The target was a flagellar operon protein of the TIGR03826 family, from Priestia.

Target sequence: MSQLLNCPTCGSLFIQNSFISVCNDCYKEEIAHYERIGEFIRNRDNRLLTLEEITEATGVPIPLFYKFVRKGWLQLSYLPNVYYQCEVCHQETREGRICNSCRYDFRKDLEIYEREQTLKKE

Starting minibinder: KTRFELMKEFQDIVYEALSIMLKSGINAEFLEEFDQISKKFNDAFSDVDFDDDDDSALEELEELNFEIKKILNKLKKEAKEKKRKKQ

Every structure and binding outcome here was predicted by computation, and nothing was measured.

The first mutant combined D12T, D35P, N42T and D53K. As long as these swaps were included, the binder was predicted to underperform the running best, at this point the starting design. No reliable pose emerged. The original side chains had all made polar contacts with the target: D12 with N24 and K28, D35 with S18, N42 with W73, and D53 with R42. A proline in a helix or a reversed charge could each have hurt, but no swap could be singled out.

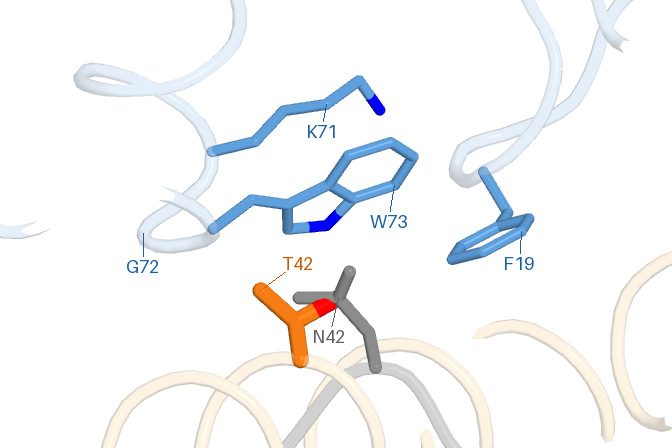
N42T is shown near the target's F19, K71, G72 and W73, with the old side chain gray, the new one orange and target residues blue. Each close-up shows one of several predicted models, with close polar atoms joined by dashes; the discussion ignores those that don't recur across predictions.

After Q11L and D51E, the modelled binder held the target about as tightly as the running best did. In the first helix, leucine gave up glutamine's hydrogen bond to the target's N24 and lay against its F19 and Y27. In the loop, the longer E51 paired with the target's R44 as well as R47. Gains and losses may have cancelled, and neither swap was kept.

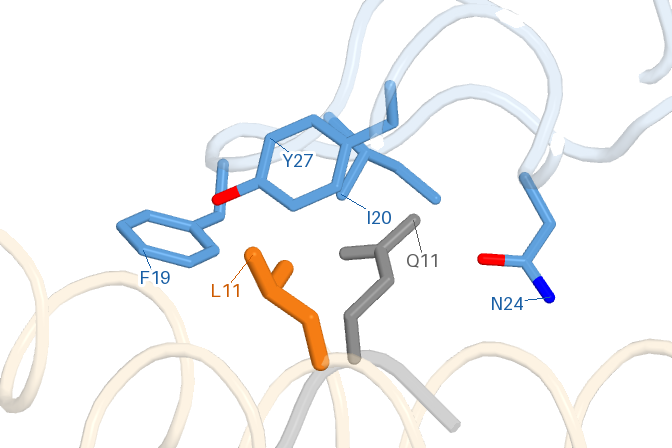
Q11L is shown with the target's F19, I20, N24 and Y27.

Q11R with F45W, compared with the running best, was predicted to reduce affinity. Q11 had sat against the target's I20 and Y27, and F45, in the second helix, against its Y34 and W73. Larger side chains might have crowded either site, but without a dependable pose that remained a guess.

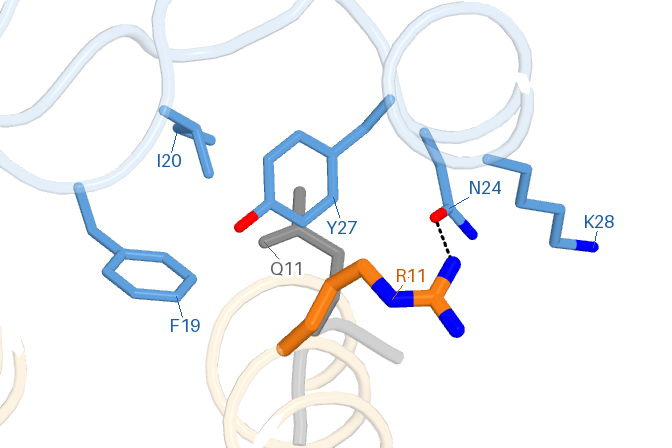
Q11R is shown with the target's F19, I20, N24, Y27 and K28.

With K8R and L31I, the predicted complex seemed just as tightly bound. R8 retained lysine's contact with the target's I31 and added a salt bridge to its E35, while isoleucine only grazed the target's S2, where leucine had rested. The extra charge pair brought no net benefit, and both swaps were dropped.

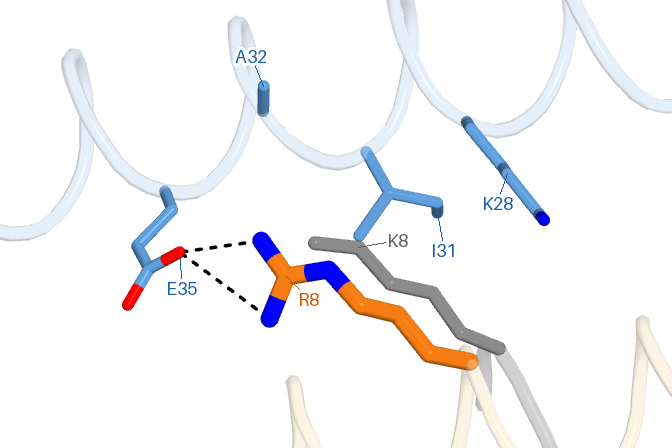
K8R is shown with the target's K28, I31, A32 and E35.

As long as D51L was included, the binder was expected to track the running best closely. This loop position exchanged a salt bridge to the target's R47 for nonpolar contact with its I41 and Y78, while the binder's F50 lost touch with that tyrosine. It looked like an even trade, so the starting design stayed.

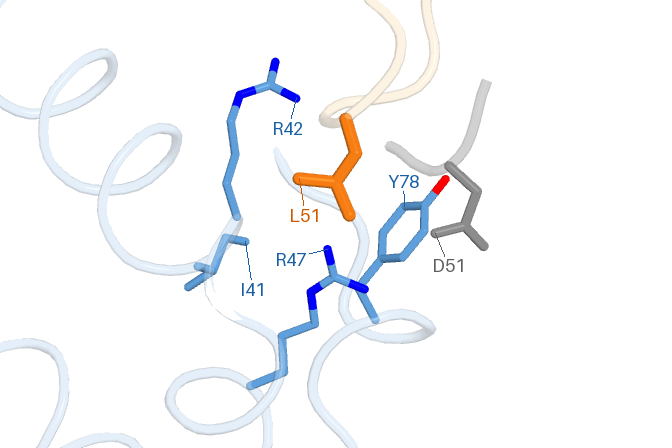
D51L is shown with the target's I41, R42, R47 and Y78, with the old binder laid onto the new pose.

After F4Y, the binder was predicted to grip the target more tightly than the running best did. Near the start of the first helix, the ring still lay on the target's Y34 and E35 but left its I31. Farther away, the binder's S46 gained contact with the target's G72 and a backbone hydrogen bond to its Q75. The new hydroxyl had no evident partner, so the benefit may have come from a small change in seating. This became the running best.

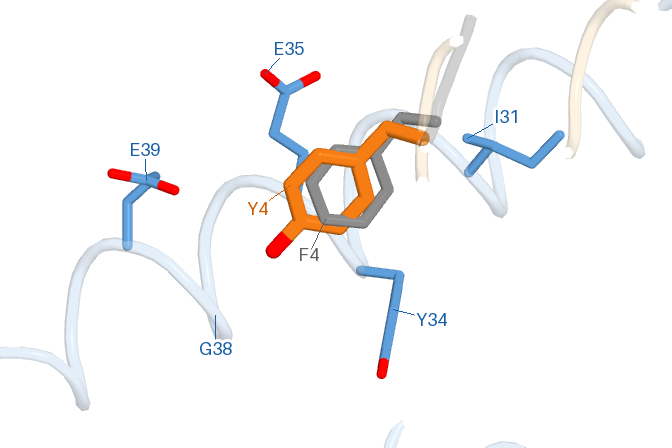
F4Y is shown with the target's I31, Y34, E35, G38 and E39.

Y4H with Y15I, compared with the running best, was predicted to weaken binding, and no trustworthy pose was found. Histidine offered a smaller ring to the target's Y34 and E35. Isoleucine had no hydroxyl to continue Y15's hydrogen bonds to the target's backbone at V22, C23 and N24. Either loss could have mattered.

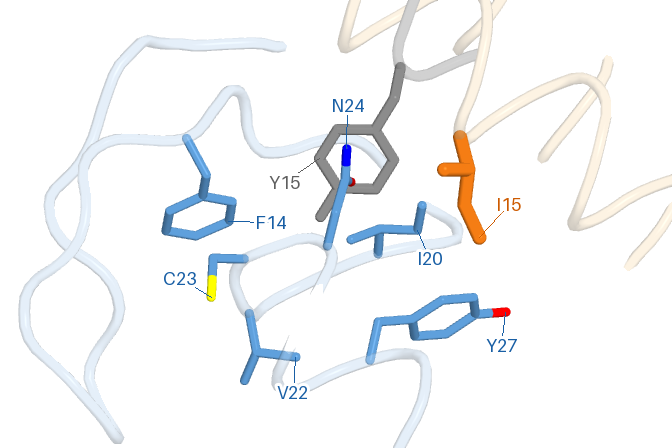
Y15I is shown with the target's F14, I20, V22, C23, N24 and Y27.

With L31E and S46R, both in the second helix, the modelled complex seemed more tightly bound. Leucine had hardly reached the target's S2, whereas glutamate hydrogen-bonded to its backbone, suggesting that this spot suited a polar group. R46 kept the contacts with the target's G72 and Q75 but lost serine's hydrogen bonds to the backbone of K71 and G72. The credit could not be divided, and both swaps were carried forward.

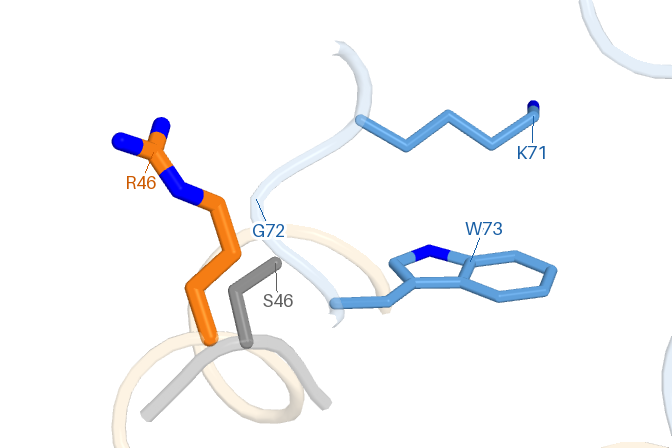
S46R is shown with the target's K71, G72 and W73.

As long as Q11H was included, the binder was predicted to outbind the running best. Glutamine by now leaned only on the target's Y27. Histidine touched its F19, I20, N24 and Y27 and hydrogen-bonded to N24. A compact polar ring apparently served both the greasy and the polar sides of this site, where the earlier leucine had offered only packing. H11 was kept.

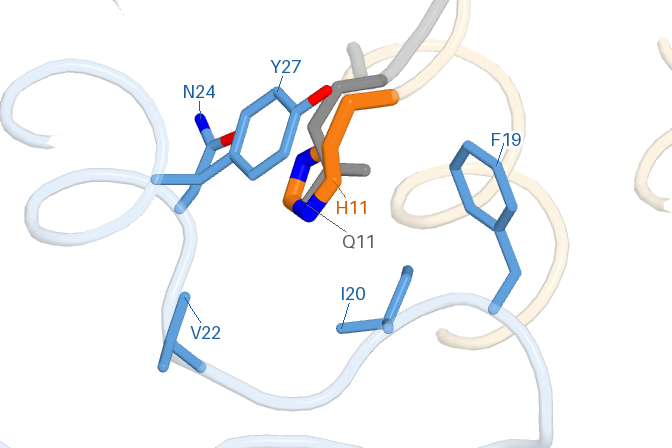
Q11H is shown with the target's F19, I20, V22, N24 and Y27.

After D12E and Y15S, the binder held on more tightly than the running best did, according to the prediction. D12 had only brushed the target's N24 and K28, but the longer glutamate formed a salt bridge with K28. Serine surrendered tyrosine's contacts with the target's F14, I15 and I20 and hydrogen-bonded to its N24. Bulk at position 15 was evidently dispensable in this pairing, and both swaps joined the running best.

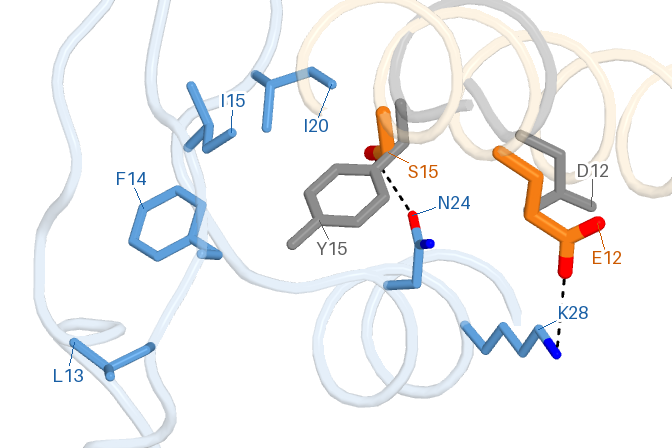
Y15S and D12E are shown with the target's L13, F14, I15, I20, N24 and K28.

D51L, compared with this updated running best, was predicted to preserve affinity. Salt bridges to the target's R44 and R47 gave way to packing against its I41, R47 and Y78. Arginine has a hydrocarbon stem as well as a charged tip, which may help this patch accept either chemistry. The swap was not retained.

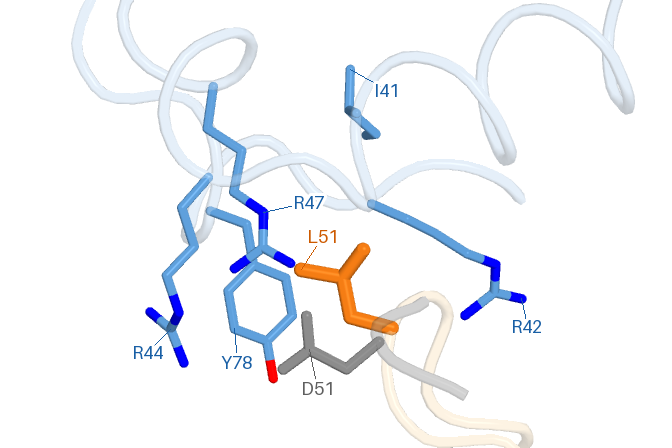
D51L is shown with the target's I41, R42, R44, R47 and Y78.

With D35N and D51L together, the computed complex seemed no more or less tightly bound. Position 35, in the second helix, stayed at the fringe, skimming the target's S18 before and its N17 and S18 afterward. L51 again replaced salt bridges with packing and added a backbone hydrogen bond to the target's R42. The running best stood.

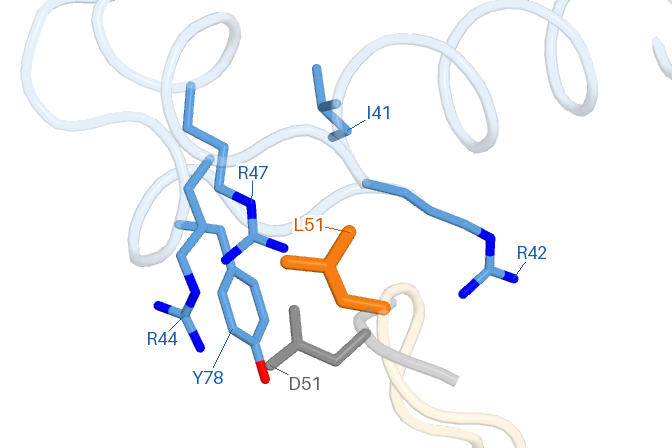
D51L is shown beside the target's I41, R42, R44, R47 and Y78.

As long as E12S and S19D were included, the binder was expected to fall short of the running best. Serine lost the salt bridge to the target's K28 and scarcely reached its N24. Position 19 only grazed the target's I15, before and after. The missing charge pair was a plausible cause, though an acid beside a nonpolar residue might also have contributed.

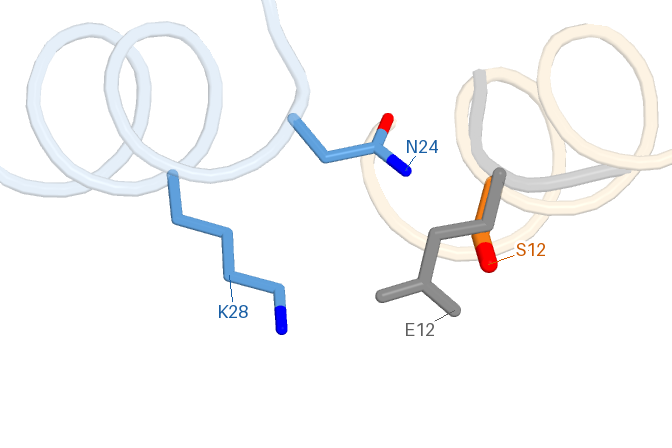
E12S is shown with the target's N24 and K28.

After M7F and E12D, the modelled binder held the target far more loosely than the running best did. F7 met the same target residues as methionine, I31, Y34 and W73, but the pose shifted. D12 made no stable contact, and the binder's Y4 left the target's I31 and E35. A rigid ring may have fitted poorly where a flexible chain had nestled, although the shortened acid could share the blame.

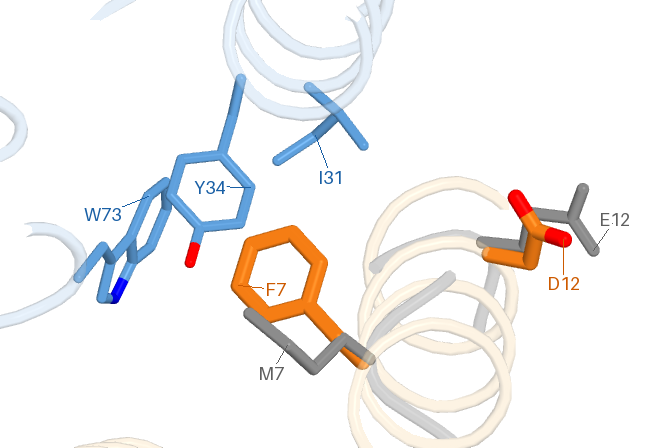
M7F and E12D are shown with the target's I31, Y34 and W73, with the old binder laid onto the new pose.

The combination of A28E, N42E, F50I and D51L, compared with the running best, was predicted to enhance affinity. In the second helix, position 28 stayed clear of the target, and position 42 still rested on its F19. In the loop, I50 kept phenylalanine's contacts with the target's Y34, G38 and L74, released I41, and gained I37 and Y78. L51 gave up its salt bridges, covered the target's I41, R42 and Y78, and made a backbone hydrogen bond to R42. Since D51L alone had been neutral, the two loop residues may have fitted better as a pair, though the glutamates could also have helped. All four were carried forward.

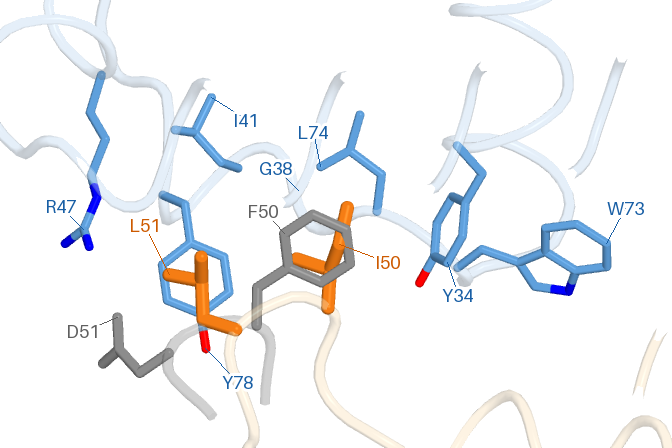
F50I and D51L are shown with the target's Y34, G38, I41, R47, W73, L74 and Y78.

With E12D, L18A, D35F and E42A, the predicted complex seemed much more loosely bound. D12 still paired with the target's K28, so a broken salt bridge was not the explanation. A18 kept the target's I15 but lost its N17, and A42 let go of its F19, which F35 now touched. The binder's S15 also lost its hydrogen bond to the target's N24. Several small losses probably added up.

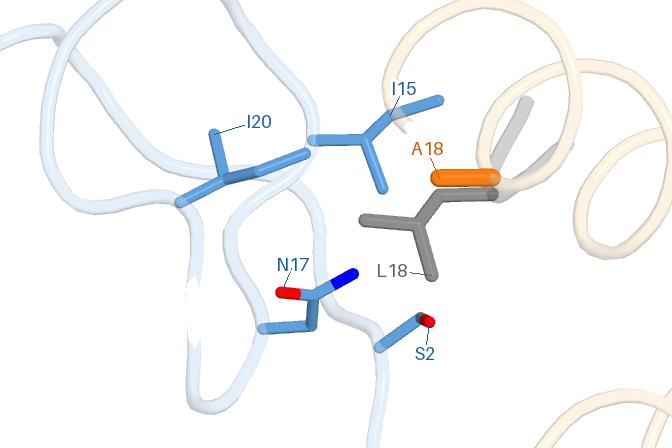
L18A is shown with the target's S2, I15, N17 and I20.

As long as V14A and D49G were included, the binder was predicted to stay level with the running best. Alanine gave up most of valine's contact with the target's F19 and I20, and glycine lost the loop's hydrogen bond and packing at position 49 with the target's Y78. New contacts, E12 with the target's N24 and E42 with its W73, may have compensated. Neither swap was kept.

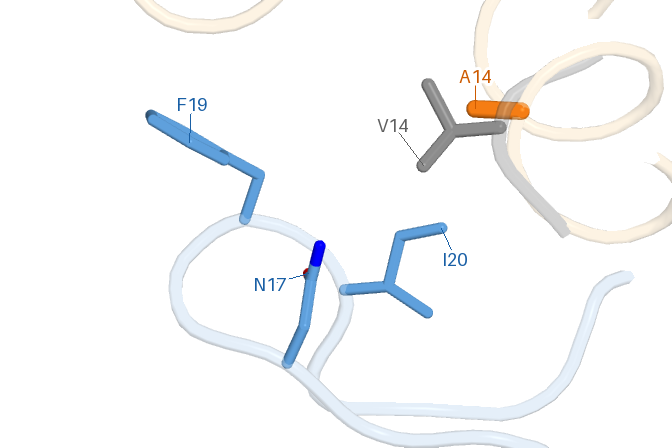
V14A is shown with the target's N17, F19 and I20.

The best design overall carried F4Y, Q11H, D12E, Y15S, A28E, L31E, N42E, S46R, F50I and D51L. It was predicted to bind far better than the starting design, with a confidently modelled interface.

Final sequence: KTRYELMKEFHEIVSEALSIMLKSGINEEFEEEFDQISKKFEDAFRDVDILDDDDSALEELEELNFEIKKILNKLKKEAKEKKRKKQ

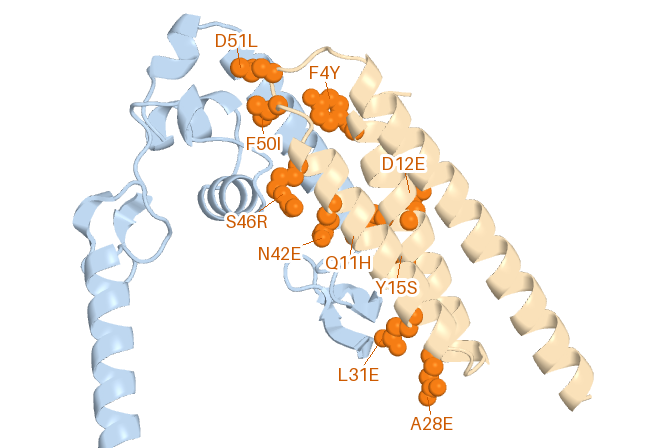
The whole final complex is shown with the target pale blue, the binder pale orange and the side chains that differ from the start as orange spheres.

The predictions favored a binder that covered the target's nonpolar surface and met the polar groups beside it. Around the target's I31, Y34 and W73, that meant tyrosine at binder position 4, flexible methionine at 7 and phenylalanine at 45. Around the target's F19, I20, N24 and Y27, it meant histidine at 11, able both to pack and to hydrogen-bond. Only Y4 and H11 improved predicted binding as lone swaps.

In combinations, the predictions favored glutamate at 12 for the target's K28, a small hydroxyl at 15 for its N24, and glutamate at 31 for its S2 backbone. They also favored aliphatic residues at 50 and 51 against the target's I37, I41, L74 and Y78. Binder positions 14 and 49 tolerated being trimmed together, and extra salt bridges from 8 or 51 brought no evident gain.

The changes to avoid were larger side chains at 7 or 45, arginine at 11, a shorter residue at 12, and alanines at 18 and 42. Each appeared only alongside other swaps, so these cautions rested on the predicted losses of whole mutants.